# Fitting an antibody to a sugar transporter subunit

The surface this antibody covers is mostly helical, with a few loop residues alongside, and it mixes charged side chains with hydrophobic ones. It belongs to subunit IIB of a PTS sugar transporter from Bacillota.

The target sequence: MKKIVLLCNQGLSTSVLVKNMREVVERNNLDYLVNAYSVDSAPTTAVDADVILLGPQIRYKQKEIQDLFPEKPVGIIDMAVYGMFDGKKVVIQARELMGV

The starting antibody Fv: VH: DVQLQESGPSLVKPSQTLSLTCSVTGDSITNGIWSWIRKFPGNRLEYMGYVLPNGNADYNPSLKSRISITRDTSKNQYYLDLNSVTTEDTATYYCANFDLEYWGQGTLVTVSA VL: DIVLTQSPATLSVTPGNSVSLSCRASQSVNNFLHWYQQKSHESPRLLIKYASQLASGIPSRFSGSGSGTDFTLSINSVETEDFGMYFCQQDLELIPTFGGGTKLEIK

A model of the two together, with the target as the first chain:
Amino acid sequence: MKKIVLLCNQGLSTSVLVKNMREVVERNNLDYLVNAYSVDSAPTTAVDADVILLGPQIRYKQKEIQDLFPEKPVGIIDMAVYGMFDGKKVVIQARELMGV
Amino acid sequence: DVQLQESGPSLVKPSQTLSLTCSVTGDSITNGIWSWIRKFPGNRLEYMGYVLPNGNADYNPSLKSRISITRDTSKNQYYLDLNSVTTEDTATYYCANFDLEYWGQGTLVTVSA
Amino acid sequence: DIVLTQSPATLSVTPGNSVSLSCRASQSVNNFLHWYQQKSHESPRLLIKYASQLASGIPSRFSGSGSGTDFTLSINSVETEDFGMYFCQQDLELIPTFGGGTKLEIK
């Protein structure tokens, strides 16, 4: 089970993206768990993450999050991908970062 | 401005390995995701697989035991190997980027004794 | 696997008239449905992204609509360069699938 954690500051838009990501995970029989949380909760909600993905609006937080989790991969979701709610592209980004 | 070009044999015998090269110009392949697609006689398109920047690949389940997609970033090329071909593998083979916006010209590969 | 069924298989049209091509998915693909044109001896050309977004450099006489399982490519006032094959493609799955194609030919 690999844990993909999205950190954001917008609940509704991220909920749609997470739903689409979970659909990709389910249809392709991937053993991944996808959850999204407020970026402010990262010290507790991202502890078990195998990969952390930041919403584009909190790109400025990348160094802070990486410093909290020096051994975890951290990436930023592209604005166009996020705006289209493209769950497949975000799952692929997560896999690339996790090395799987 | 990105250009892709397939190269390799046009004739392969049954049971052999079909090996193709895609040469990419106008951009580096290092951070991209790169695909192989084929079109059979009768205009049926089949997506074969892609290779990630980390070197891992995902393959069409129908091909998984026979297919390998690899890359060489120093040559800005990526490759298709399809093992144990039969006449049913006769098709035009295309390389393309992940979003399928940039395609090579395609190369016809005939599998025949 | 998600099966894409395109209809009609062949569509004959006089230049200047408008046409609609259908793509039906066996399961919902939301808006992750794309359209391609392929003319004889050419590579596929991306026309429409995400069901309805016109790809760069594509004439505005092309448009796409639909979501879920039923999708339409429309060509308003067909021109002679528009004849050829049209394919839909879903990429909700990691390994995409294509429809069987619609041949657009001169009437």

All structures and outcomes here come from computation, and none has been measured experimentally. Numbering runs sequentially along each chain. Antibody residues are marked heavy or light, and unmarked residues are the target's. Each candidate is built from, and compared with, the best design so far, the incumbent.

## 1. Heavy p.Asn54Trp

Heavy Asn54, in CDR-H2, rests against Glu96 and makes hydrogen bonds with it involving both backbones. What happens with tryptophan here?

Predicted affinity falls steeply. No reliable binding pose emerges, so we can only infer that the large indole fits poorly where a small polar residue sat.

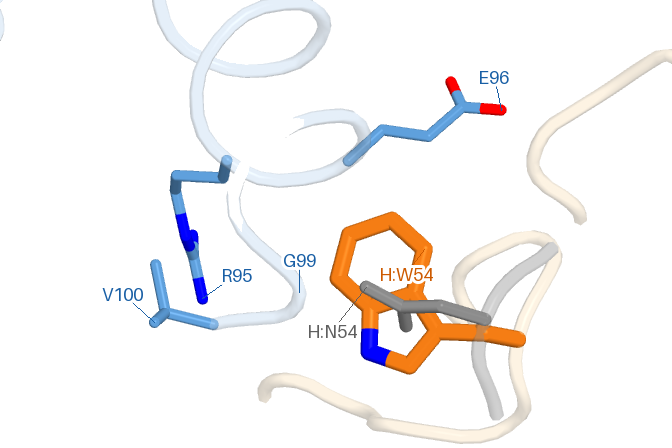
Heavy p.Asn54Trp near Arg95, Glu96, Gly99 and Val100, with the old side chain gray, the new one orange and the target's residues blue. Each close-up shows one of several predicted models, with close polar atoms joined by dashes; the text goes by what most predictions agree on, which may be fewer bonds.

## 2. Light p.Leu94Asp

Light Leu94, in CDR-L3, lies against Asn28, Lys88 and Ile92, and its backbone hydrogen-bonds to the first two. How does aspartate fare beside that lysine?

It comes out far behind in the prediction, and the complex cannot be modelled with confidence. Losing leucine's hydrophobic surface probably costs more than a nearby positive charge can repay.

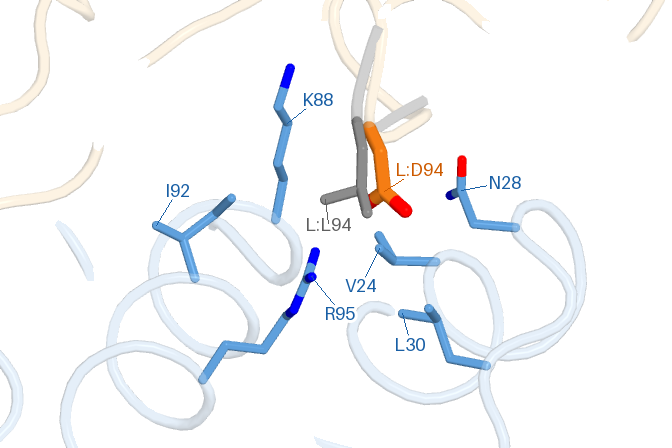
Light p.Leu94Asp laid onto the earlier design's pose, with Asn28, Lys88 and Ile92 among the target residues drawn.

## 3. Light p.Leu94Asn

What if the same leucine, nestled against Asn28, Lys88 and Ile92, becomes uncharged asparagine?

Again predicted affinity falls sharply, with no trustworthy pose. Charge alone therefore cannot explain both results. This site seems to need a nonpolar side chain, so the leucine stays.

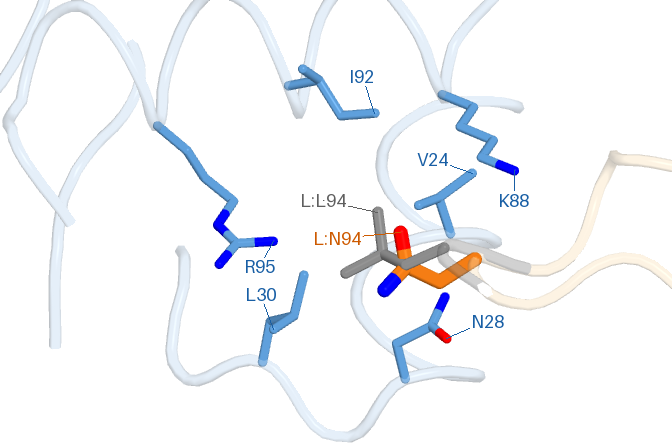
Light p.Leu94Asn beside Val24, Asn28, Leu30, Lys88, Ile92 and Arg95.

## 4. Heavy p.Leu52Tyr

Heavy Leu52, in CDR-H2, only grazes Ile92 and Glu96. What does tyrosine make of this position?

Predicted affinity rises greatly, and this candidate becomes the incumbent. The tyrosine packs against both residues and hydrogen-bonds to Arg95. Light Leu92 also gains contact with Glu23, while heavy Asn54 eases off Glu96. A long ring with a polar tip likely fills space that leucine left open.

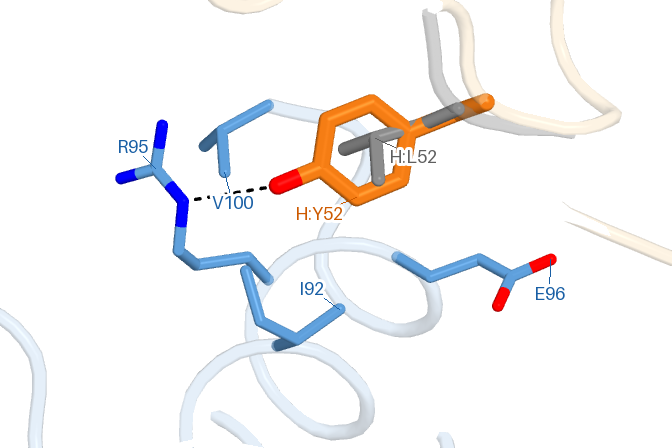
Heavy p.Leu52Tyr with Ile92, Arg95, Glu96 and Val100.

## 5. Heavy p.Asp58Tyr

Heavy Asp58, also in CDR-H2, forms a salt bridge with Arg95. How does a tyrosine do here?

This candidate lands far behind in the prediction. The ring hardly reaches Arg95, and light Leu94 loses its backbone hydrogen bond to Lys88. The charge pair appears to be worth much more than aromatic bulk.

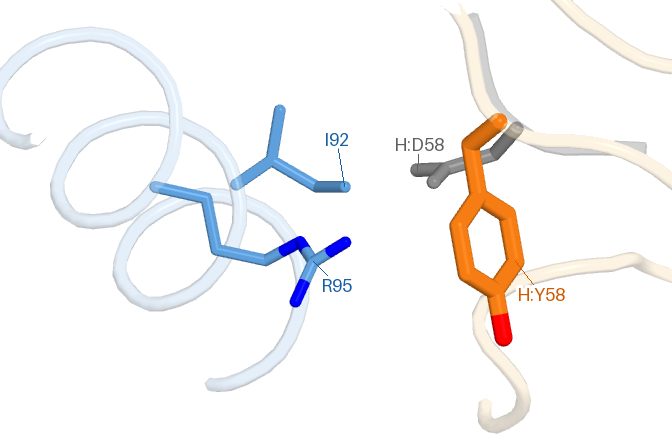
Heavy p.Asp58Tyr next to Ile92 and Arg95.

## 6. Heavy p.Asn54Ser

In the incumbent, heavy Asn54 only brushes Glu96 and Gly99. Does shortening it to serine matter?

Predicted affinity holds about level, and the incumbent stays. Serine settles against Gly99, while the light chain gives up some packing on Glu23 and Arg27. Either small polar residue seems acceptable.

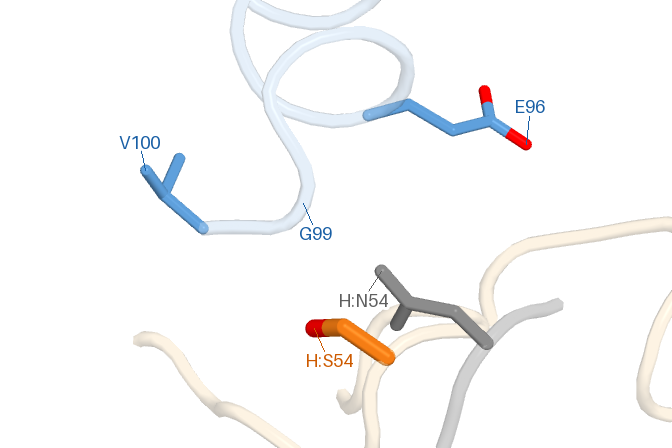
Heavy p.Asn54Ser near Glu96, Gly99 and Val100.

## 7. Heavy p.Tyr52Pro

Heavy Tyr52 leans on Ile92 and Glu96 and hydrogen-bonds to Arg95. What follows when proline takes its place?

The result is a large fall in predicted affinity. Proline keeps no consistent contact with the target, and light Tyr50 stops packing on Asp86. Heavy Ile33, Asn54 and Phe98 pick up contacts, but these apparently cannot replace the tyrosine's reach and hydroxyl.

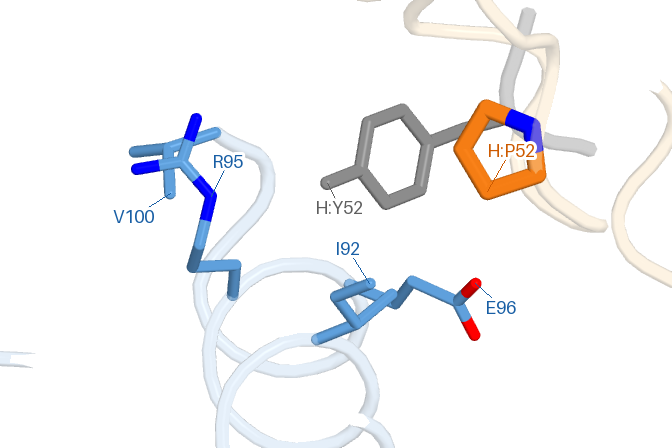
Heavy p.Tyr52Pro with Ile92, Arg95, Glu96 and Val100.

## 8. Heavy p.Asn54Tyr and light p.Pro96Asp

Heavy Asn54 skims Glu96 and Gly99, and light Pro96, in CDR-L3, skims Lys88. What do tyrosine and aspartate, respectively, do together?

The pair comes out behind in the prediction. Yet the tyrosine packs on Glu96 and Gly99, and the aspartate forms a salt bridge with Lys88. The cost may lie elsewhere: light Asp91 now sits near the like-charged Asp86, and light-chain packing on Glu23 and Arg27 thins. Neither swap can be blamed individually.

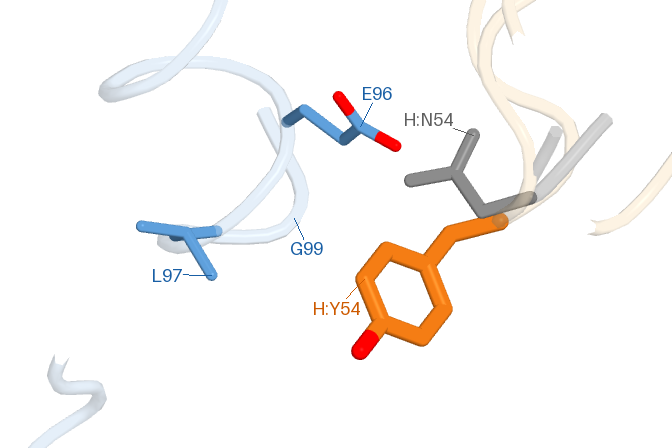
Heavy p.Asn54Tyr beside Glu96, Leu97 and Gly99.

## 9. Light p.Pro96Gln

Light Pro96 has only its faint contact with Lys88. What does glutamine bring, as the sole swap?

Predicted affinity falls a long way. Glutamine engages Lys88 no better, while light Glu93 loses its packing on Arg27 and light Leu94 its backbone hydrogen bond to Lys88. Proline's rigid ring may hold CDR-L3 in shape, which would also fit the previous result.

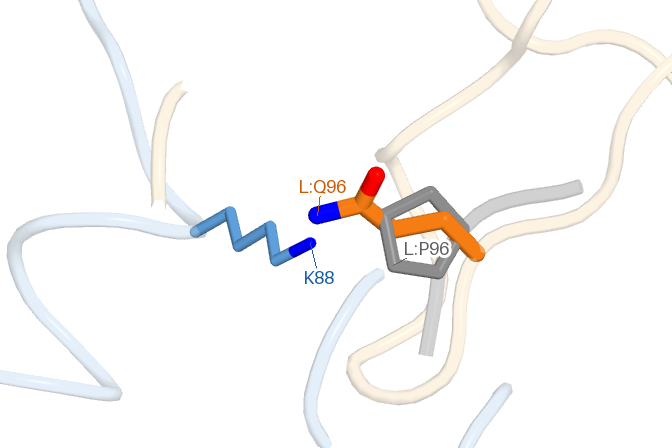
Light p.Pro96Gln facing Lys88.

## 10. Heavy p.Pro53Arg and heavy p.Asp58Glu

In CDR-H2, heavy Pro53 rests on Glu96, and heavy Asp58 pairs with Arg95. Where do arginine and glutamate, respectively, take the design?

It comes out ahead in the prediction, and both swaps enter the incumbent. The arginine still packs on Glu96, adding a salt bridge and a backbone hydrogen bond. The glutamate keeps the bridge to Arg95, and heavy Asn54 regains a hydrogen bond to the Glu96 backbone. Matching both adjacent target charges plausibly helps, though this candidate cannot divide the credit.

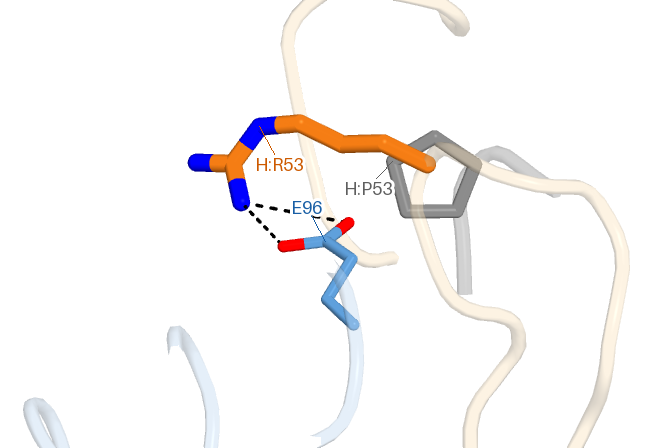
Heavy p.Pro53Arg facing Glu96.

## 11. Light p.Phe32Leu

Light Phe32, in CDR-L1, presses against Asn20 and Asp86. What is the effect of the smaller leucine?

Predicted affinity rises, giving a new incumbent. Leucine only grazes Asp86 and Lys88, and light Gln53 loses its packing on Met84. These contacts do not explain the gain, although the ring may have suited its polar neighbours poorly.

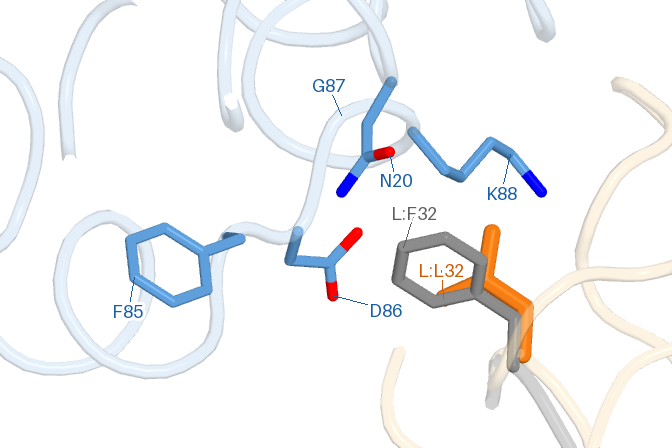
Light p.Phe32Leu near Asn20, Phe85, Asp86, Gly87 and Lys88.

## 12. Heavy p.Tyr52Ala and heavy p.Asn56Ala

Heavy Tyr52 now covers Ile92, Glu96 and Val100 and hydrogen-bonds to Arg95. Its CDR-H2 neighbour, heavy Asn56, touches Val100 and hydrogen-bonds to the backbones of Gly99 and Val100. What if both become alanine?

The candidate falls behind in the prediction. Heavy Ala52 retains only Glu96, heavy Ala56 scarcely meets Val100, and other contacts shift in both directions. The lost packing and hydrogen bonds are the likely cause, but the two swaps cannot be separated.

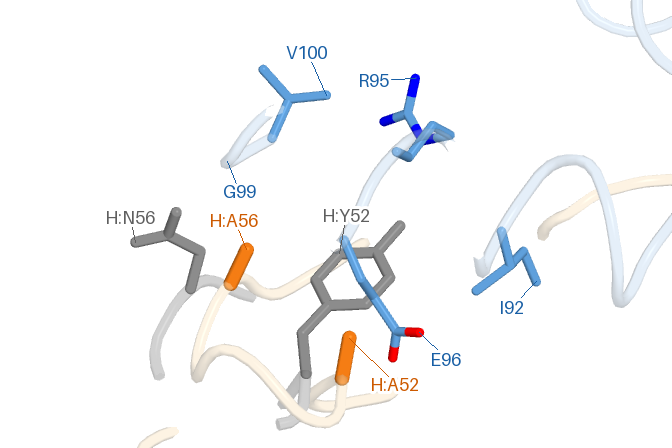
Heavy p.Tyr52Ala and p.Asn56Ala with Ile92, Arg95, Glu96, Gly99 and Val100.

## 13. Heavy p.Asp99Trp

Heavy Asp99, in CDR-H3, makes a salt bridge with Lys89. How does tryptophan compare?

Down goes predicted affinity. The indole does lie against Lys89, and heavy Ile33 gains contact with Glu96. As at Arg95, though, a ring seems a poorer partner than an opposite charge.

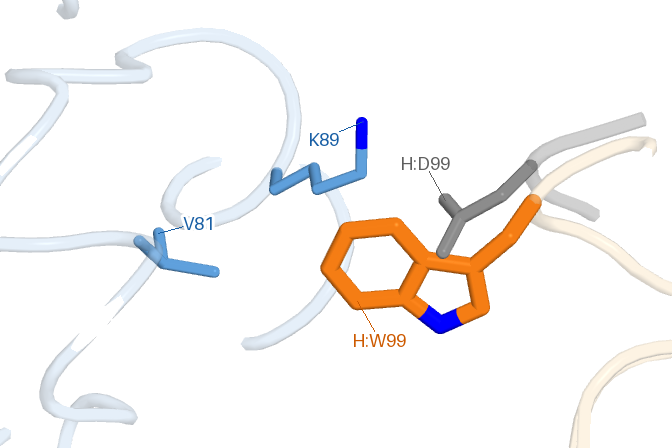
Heavy p.Asp99Trp near Val81 and Lys89.

## 14. Light p.Leu92Ile

Light Leu92, in CDR-L3, sits against Val24 and Arg27, with its backbone hydrogen-bonded to Asn28. Does moving the side chain's branch point change anything?

The two designs finish about even in the prediction, so leucine remains. Isoleucine keeps those contacts and adds Glu23. At Arg27, light Ser28 gains a backbone hydrogen bond while light Glu93 loses packing. Either hydrophobic shape appears to serve.

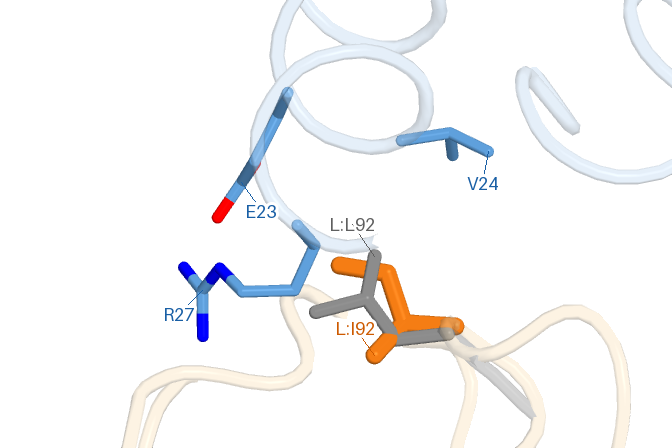
Light p.Leu92Ile against Glu23, Val24 and Arg27.

## 15. Heavy p.Glu58Asp

Heavy Glu58 holds the salt bridge with Arg95. What happens on returning to aspartate?

Predicted affinity is essentially unchanged, and the incumbent stands. The bridge persists, so charge seems to matter more than length. This also suggests that heavy Arg53 supplied most of the gain in candidate 10.

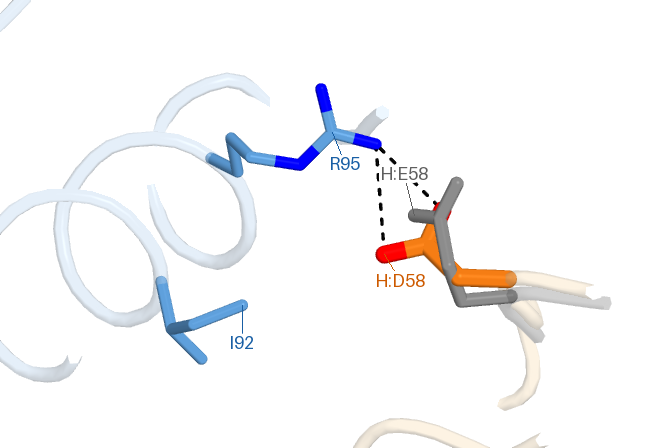
Heavy p.Glu58Asp next to Ile92 and Arg95.

## What this target asks of a binder

The best design is candidate 11, carrying heavy p.Leu52Tyr, p.Pro53Arg and p.Asp58Glu with light p.Phe32Leu. It comes out far ahead of the start in the prediction, and its interface is modelled with confidence.

Its sequence: VH: DVQLQESGPSLVKPSQTLSLTCSVTGDSITNGIWSWIRKFPGNRLEYMGYVYRNGNAEYNPSLKSRISITRDTSKNQYYLDLNSVTTEDTATYYCANFDLEYWGQGTLVTVSA VL: DIVLTQSPATLSVTPGNSVSLSCRASQSVNNLLHWYQQKSHESPRLLIKYASQLASGIPSRFSGSGSGTDFTLSINSVETEDFGMYFCQQDLELIPTFGGGTKLEIK

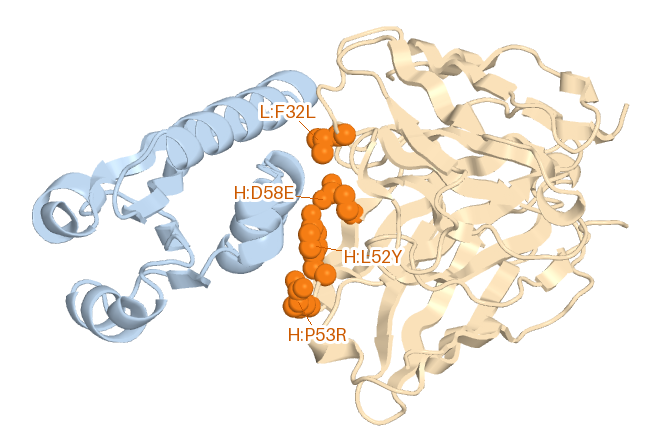
The whole final complex, with the target pale blue, the binder pale orange and the side chains that differ from the start as orange spheres.

On the heavy chain, the predictions favor tyrosine at 52, covering Ile92, Glu96 and Val100 while hydrogen-bonding to Arg95. Around it they favor complementary charges: heavy Arg53 for Glu96, either acid at heavy 58 for Arg95, and heavy Asp99 for Lys89. Heavy 54 does best small and polar, and heavy Asn56 secures the backbone of Gly99 and Val100 in the model.

On the light chain, they favor leucine at 94 beside Asn28, leucine or isoleucine at 92 against Val24 and Arg27, proline at 96, and leucine over phenylalanine at 32. Light Tyr50 on Met84 and Asp86, light Asp91 on Lys88 and light Glu93 on Arg27 also support the modelled interface, though no swap tests them.

The predictions disfavor trading salt bridges for aromatic rings, putting tryptophan at heavy 54, shrinking heavy Tyr52, and placing polar residues at light 94 or 96.